# Designing a minibinder for ribosomal protein S7

The target is ribosomal protein S7 from Eustigmatales, possibly a single domain of it.

Target sequence: MKDKNITKHKIYSEREELVYKNLSTLVNKFVNQYMKKGKKEKAQSIFRQSVLKINLKGEKKGFLIFLKALKNVRPLVHTKNSRRGGATYQIPVPLSINRSFFLAIKILVDYARKKKGCFVDNLNFTLIEAANNKGECVKKREDLHNKVFKNKNLKN

Starting binder: QNKLENLLFRQVDFLFDNPEGNKLYDELKKQSPEDRKKIFKEFYSEKGMPEEDIDVFFAIVIKIIKQE

This is the structural model for those sequences.
Amino acid sequence: MKDKNITKHKIYSEREELVYKNLSTLVNKFVNQYMKKGKKEKAQSIFRQSVLKINLKGEKKGFLIFLKALKNVRPLVHTKNSRRGGATYQIPVPLSINRSFFLAIKILVDYARKKKGCFVDNLNFTLIEAANNKGECVKKREDLHNKVFKNKNLKN
Amino acid sequence: QNKLENLLFRQVDFLFDNPEGNKLYDELKKQSPEDRKKIFKEFYSEKGMPEEDIDVFFAIVIKIIKQE
């Protein structure tokens, strides 16, 4: 009983730490995507201004919106090149979860960076739009999936 | 790690998309830390969730709230 209780308690503590690490990792990767010249504090300030100040119906939900936006934008599949008889074909392959979130981060940041105006405001708008399953970042995911499904018919 | 990330985003979907999840999230934000755990465990125990999963879900929700 003592050994089971100690092991069970240790497992719960490790799962809680892993949750914290995973969320911190997502935030760090997101911040790093738009960070310039190693200016980490400035990049983190942008995250606080653009993400953590998001209110919905008077309630602060910025971090929840950030996570939802990542989920809605992440692609689930991609293509890889395959050689057959000297020709190169694109074959659909599932993305790993880590690669899918990296792509989601890149899609969101690149779109916000591309827009004219203040980056903080553009990032804010982009995240809200994506969290509501709308906008160009979600459309880019759908276009990628449609492209992958078209290439599915090219299997020999 | 993939199971934990799937659990994380199922919880995010519930808290964001489901009206019941919205109400739970808003209520938890108003409550003291001790009351949050009690309310959360009561909610998910009624839905038949194993206690181990309840603890993980609670950790996820508390981390999200604290980032706000």

Every structure and outcome here comes from prediction, not from laboratory measurement.

## Helix 1 and the surrounding contacts

How does V12N/E68T compare with the incumbent, the best design so far?

Result: It ranks far worse than the starting binder, with no reliable pose. Binder Val12 normally rests against target Leu64, Leu67 and Lys68, while the terminal Glu68 hydrogen-bonds to the target backbone from Lys61 to Leu64. A polar group among leucines or a shorter terminal side chain could each be costly.

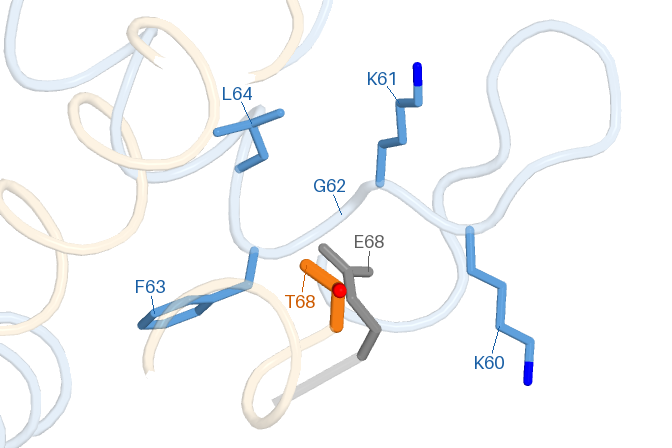
E68T overlaid on the earlier pose near target Lys60 to Leu64, with the old side chain gray, the new one orange and target residues blue. These views use one predicted model apiece and draw its polar contacts as dashes; the text goes by what most predictions agree on, which may be fewer bonds.

What does F9M do in helix 1?

Result: The mutation is predicted to be neutral. Methionine keeps the phenylalanine's contacts with target Lys71 and Phe101 but loses Leu67, so a flexible hydrophobic side chain seems adequate.

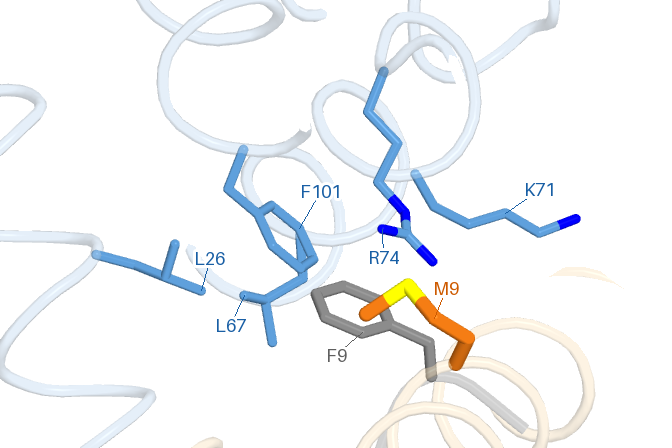
F9M beside target Leu67, Lys71 and Phe101.

What follows from D53N in helix 4?

Result: The ranking hardly moves. Neutralizing the aspartate removes its salt bridge to target Arg15, and binder Glu52 leaves target Tyr12. This bridge appears dispensable, perhaps because Glu52 also pairs with Arg15.

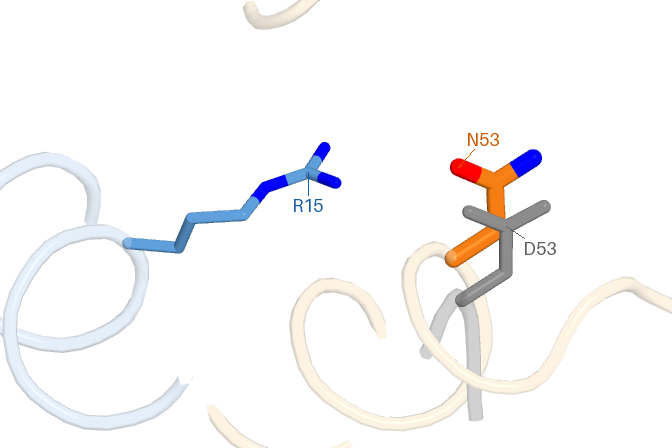
D53N beside target Arg15.

How does F9L/Y25L/K29L/V56A fare?

Result: It severely underperforms in silico and has no dependable placement. The mutations shrink binder Phe9, against target Phe101, and Val56, against Arg15. In helix 2 they remove the tyrosine lying on target Lys61 and the lysine bonded to the Lys60 backbone. No single loss can be blamed.

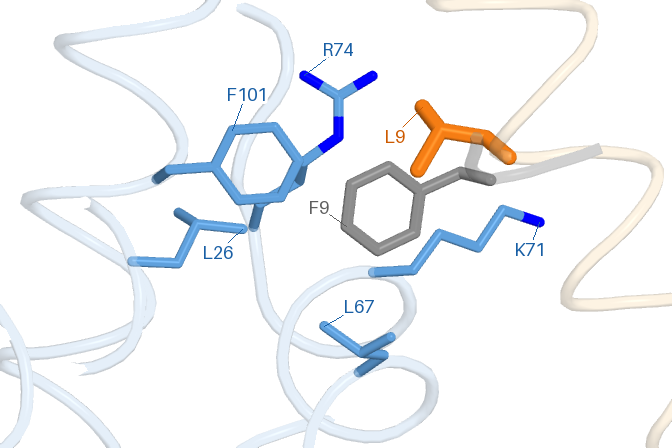
F9L overlaid on the earlier pose near target Leu67, Lys71 and Phe101.

What about Q1N/D13Y/L15V/V56E?

Result: It is predicted to destabilize the complex greatly, leaving the pose uncertain. Binder Gln1 has no steady contact to lose, but tyrosine cannot reproduce Asp13's salt bridges to target Lys68 and Lys71. The design also shortens Leu15, which meets target Leu64, and puts a charge where Val56 packs on target Arg15.

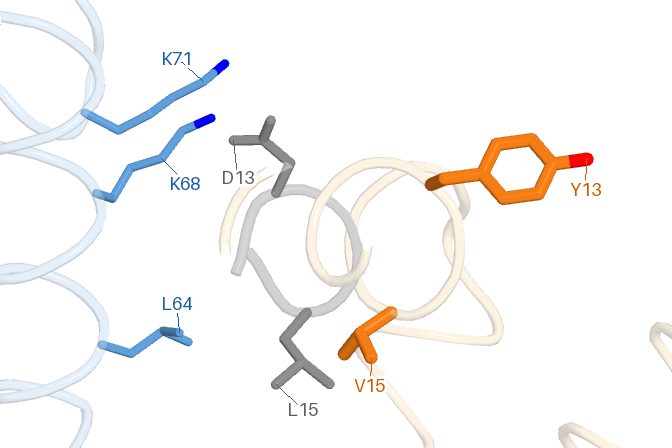
D13Y/L15V overlaid on the earlier pose near target Leu64, Lys68 and Lys71.

## The target's Tyr20 and Lys68 regions

What happens with K63F in helix 4?

Result: It ranks better and becomes the incumbent. Like the lysine, the new ring touches target Tyr20 and Leu23, and it also reaches the target's own Phe63. This hydrophobic patch probably prefers an aromatic group to a charge. Elsewhere, binder Leu4 gains target Asn22, while Glu52 loses Tyr12 and Glu68 loses its hydrogen bond to Lys61.

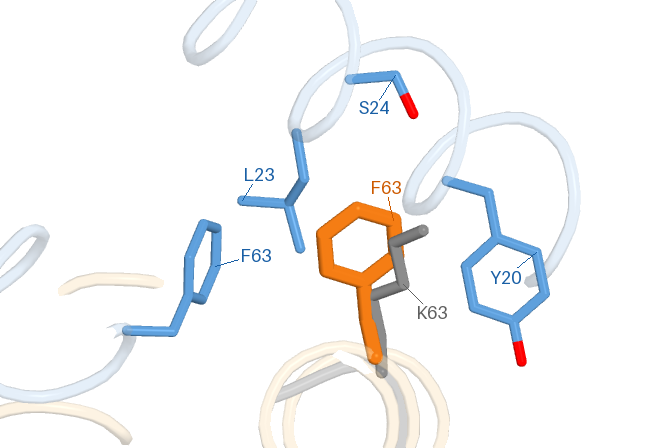
K63F among target Tyr20, Leu23 and Phe63.

What is the effect of D17S in helix 1?

Result: It is expected to reduce affinity sharply. Aspartate forms a salt bridge with target Lys68, which serine only grazes. Binder Val12 and Phe16 also lose target Leu64, and Asp55 comes near the like-charged target Glu16. The bridge may therefore hold helix 1 in position.

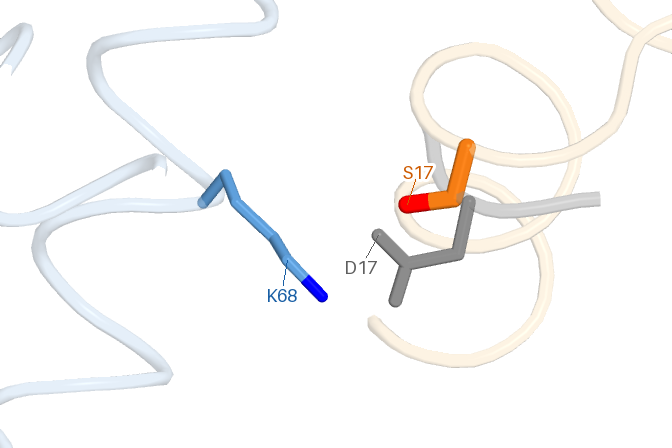
D17S beside target Lys68.

## The binder's C-terminus and helical face

How does Q1P/L8M/D13E/E68F compare?

Result: It ranks far worse, and no clear pose emerges. Binder Gln1 only brushes the target, but Leu8 packs on target Leu23 and Asp13 bridges Lys68 and Lys71. Both receive longer side chains of similar chemistry. Phenylalanine, meanwhile, lacks the carboxylate that Glu68 can offer the target backbone at Gly62. The cause remains unresolved.

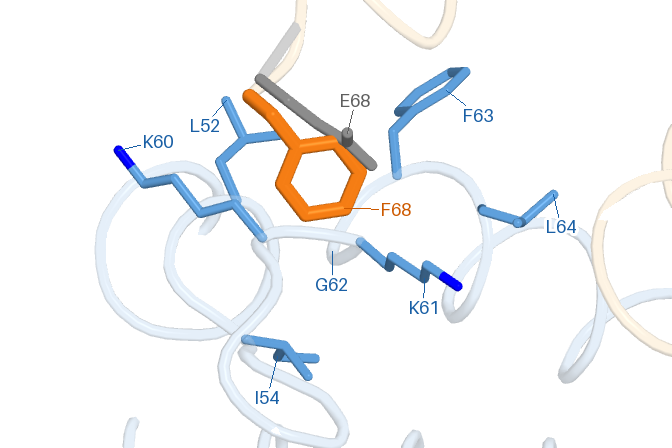
E68F overlaid on the earlier pose near target Lys60 to Leu64.

What does F16Q/E68D do?

Result: The pair is predicted to be deleterious. Binder Phe16 contacts target Leu56, Leu64, Lys68 and Ala131, whereas glutamine only skims Leu64 and Ile65. Asp68 keeps its charge but loses the hydrogen bond to target Gly62, perhaps for lack of reach. Binder Ile60 also leaves target Val19.

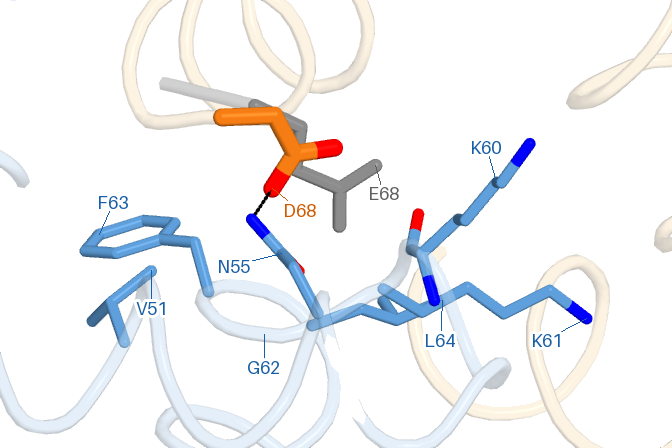
E68D near target Asn55 and Lys60 to Leu64.

How does L8Y/D17E/E52D/I64M fare?

Result: It underperforms badly in silico, without a trustworthy pose. Tyrosine may crowd target Leu23, and methionine may fit less well than binder Ile64 among target Phe63, Leu64 and Leu67. The acidic swaps alter the reach toward target Lys68 and Arg15. Any of these could contribute.

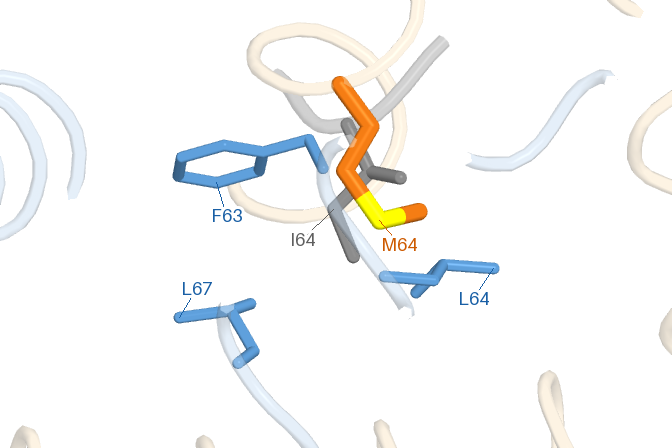
I64M near target Phe63, Leu64 and Leu67.

What does E68S do alone?

Result: It is predicted to destabilize the complex. Glutamate packs against target Lys60 and Lys61 and hydrogen-bonds to the Gly62 backbone, while serine makes only glancing contact with Lys60. It is probably too short to engage this backbone.

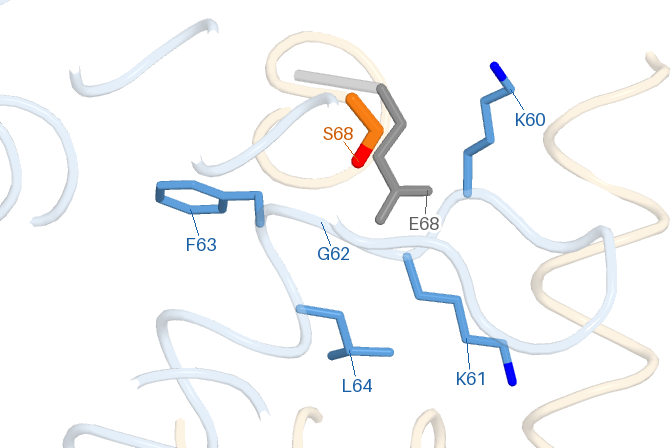
E68S beside target Lys60 to Leu64.

What comes of N2M/V12E/L15I/F16M?

Result: The design ranks far worse and cannot be placed with confidence. It changes binder Asn2, against target Ile97, along with Val12, Leu15 and Phe16, which all meet target Leu64. Burying glutamate among leucines is a plausible cost, echoing the design containing V12N, though neither isolates position 12.

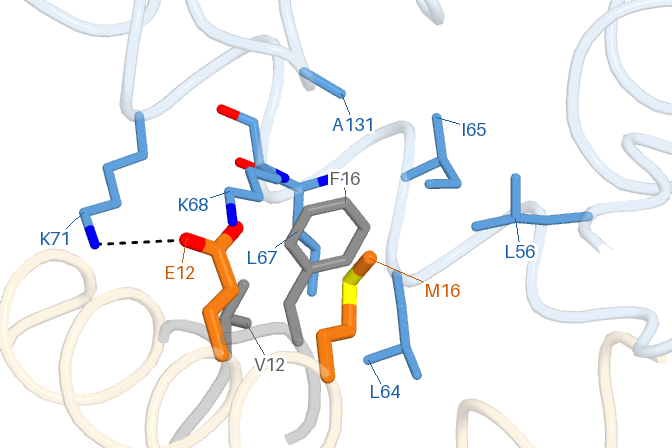
V12E/F16M overlaid on the earlier pose near target Leu64, Leu67 and Lys68.

## Around target Arg15 and Leu64

What happens when E52K reverses a charge in helix 4?

Result: The predicted effect is neutral. The salt bridge to target Arg15 disappears, but lysine still packs there and makes a backbone hydrogen bond. As with D53N, one acidic partner for Arg15 seems expendable.

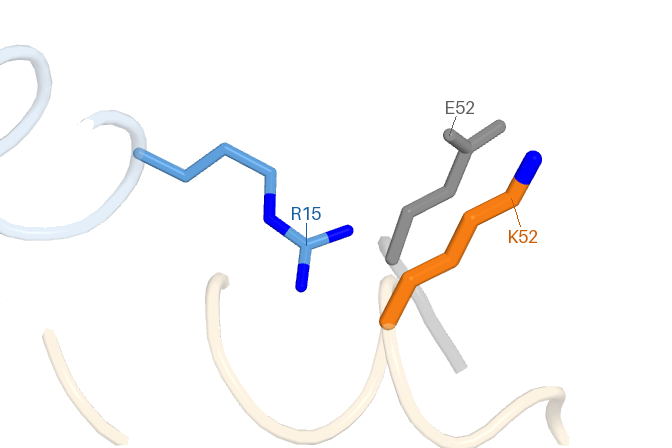
E52K beside target Arg15.

How does F16H/N22Q compare?

Result: It outperforms the incumbent in silico and replaces it. Binder His16 keeps target Leu64 and Lys68 but gives up Leu56 and Ala131. In helix 2, Gln22 only brushes target Lys61, to which asparagine hydrogen-bonds. These contacts do not explain the gain, and neither mutation can be credited alone.

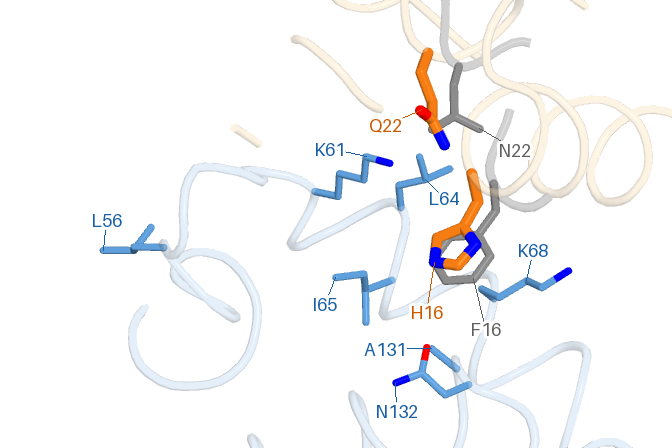
F16H/N22Q near target Lys61, Leu64 and Lys68.

What does H16Q do at one of those positions?

Result: It is expected to reduce affinity. Glutamine holds on to target Lys68 but loses Leu64. A flat ring, whether histidine or phenylalanine, may span the two better than a flexible amide.

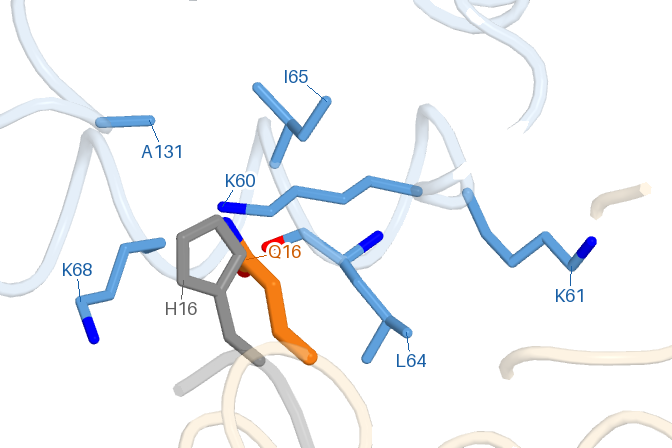
H16Q near target Leu64 and Lys68.

And L15F/H16Q/D55F/A59S?

Result: The combination is predicted to be strongly deleterious. Binder Phe15 barely meets target Leu64, where leucine packs, and Gln16 now keeps Leu64 but loses Lys68. Phe55 trades a salt bridge with target Arg15 for packing on Tyr12, while Ser59 retains alanine's contacts with target Glu16 and Val19. The drop exceeds that of H16Q alone, suggesting that the other mutations add a cost.

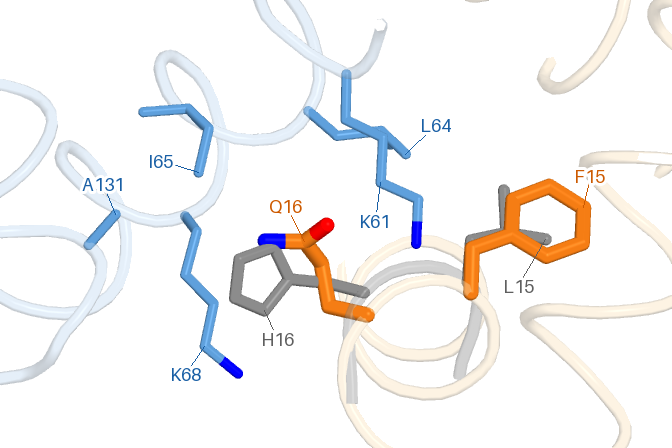
L15F/H16Q near target Lys61, Leu64 and Lys68.

## The two ends of the binder

What does Q67M do in helix 4?

Result: It ranks about level with the incumbent. Methionine keeps glutamine's contact with target Phe63 and adds Leu52, so extra contact does not always bring a predicted benefit.

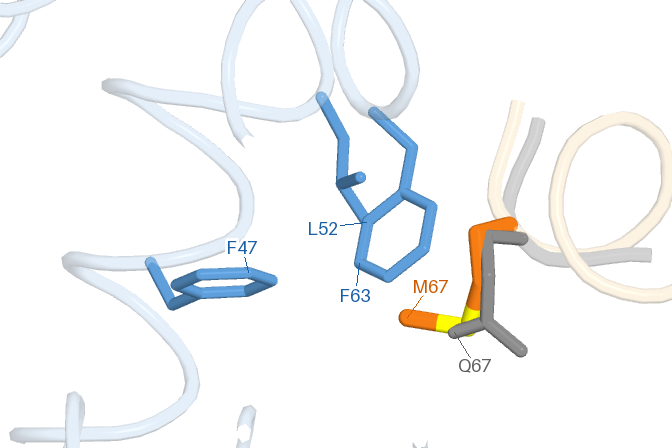
Q67M near target Leu52 and Phe63.

How does L4I/E5M/L8I/Q67M fare?

Result: It is expected to enhance affinity and becomes the incumbent. Binder Met5 gives up glutamate's salt bridge to target Arg74, keeps Phe101, and adds Asn22, Leu26 and Ile97. Ile4 keeps target Val19 while exchanging Asn22 for Leu18. Ile8 and Met67 stay on target Leu23 and Phe63, respectively, and binder Phe9 gains target Leu26 and Leu67. Since Q67M alone is neutral, fuller hydrophobic packing by helix 1 is the likely explanation, though no one mutation is isolated.

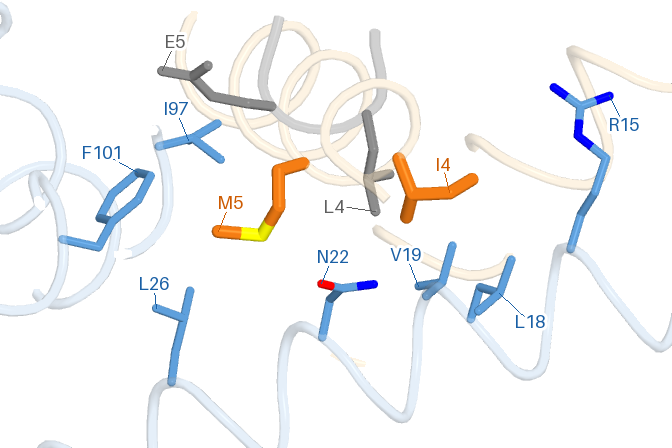
L4I/E5M near target Leu18, Val19, Leu26, Ile97 and Phe101.

What follows from K3E/E68N?

Result: No appreciable change in affinity is predicted, so the incumbent stays. Binder Glu3 forms a salt bridge with target Arg15, where lysine has no steady contact. Asn68 keeps hydrogen bonds to the target's Gly62 and Phe63 backbone but loses glutamate's other contacts. Gains and losses may cancel, or asparagine may suffice.

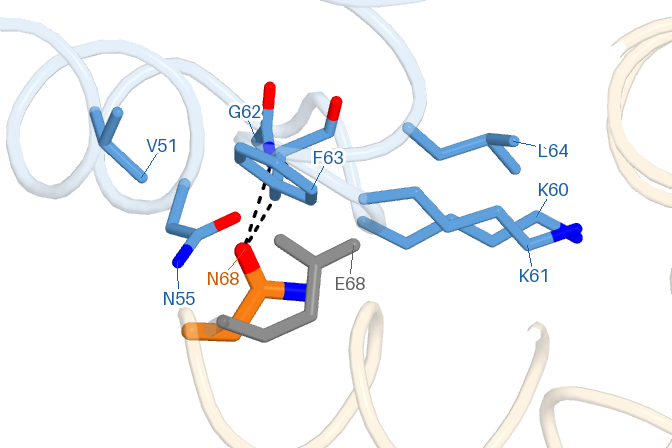
E68N near target Asn55 and Lys60 to Leu64.

## The whole interface

The best design carries L4I/E5M/L8I/F16H/N22Q/K63F/Q67M. It ranks far better than the start, and its interface is predicted with confidence.

Final binder: QNKIMNLIFRQVDFLHDNPEGQKLYDELKKQSPEDRKKIFKEFYSEKGMPEEDIDVFFAIVIFIIKME

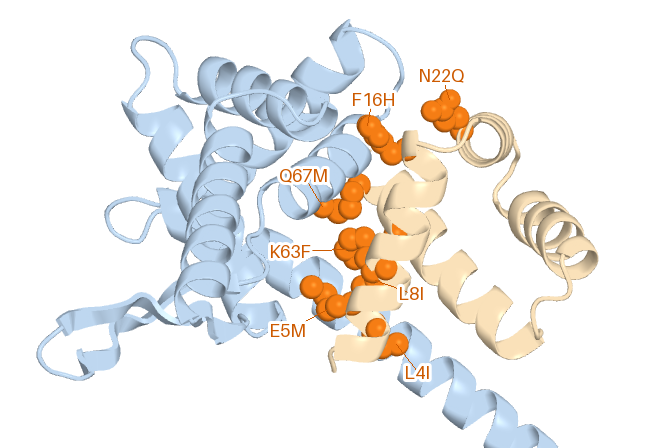
The final complex, with the target pale blue, the binder pale orange and side chains that differ from the start as orange spheres.

The predictions favor a hydrophobic face across binder helices 1 and 4. Ile4, Met5, Ile8 and Phe9 cover the target surface formed by Val19, Leu23, Leu26 and Phe101, while binder Val12, Leu15 and Ile64 surround target Leu64. Rings are favored at binder position 63, against target Tyr20, Leu23 and Phe63, and at position 16, across target Leu64 and Lys68.

Among polar contacts, the clearest preference is for binder Asp17 opposite target Lys68, with Asp13 bridging Lys68 and Lys71 nearby. Binder position 68 appears to need a polar side chain that reaches the target backbone around Gly62, as glutamate and possibly asparagine do. The individual salt bridges from binder positions 52 and 53 to target Arg15 matter little.

The predictions argue against serine at binder position 17 or 68 and glutamine at 16. Less certainly, they discourage polar residues at position 12. Most designs that alter several established contacts at once also rank far worse, even when some of their mutations look conservative.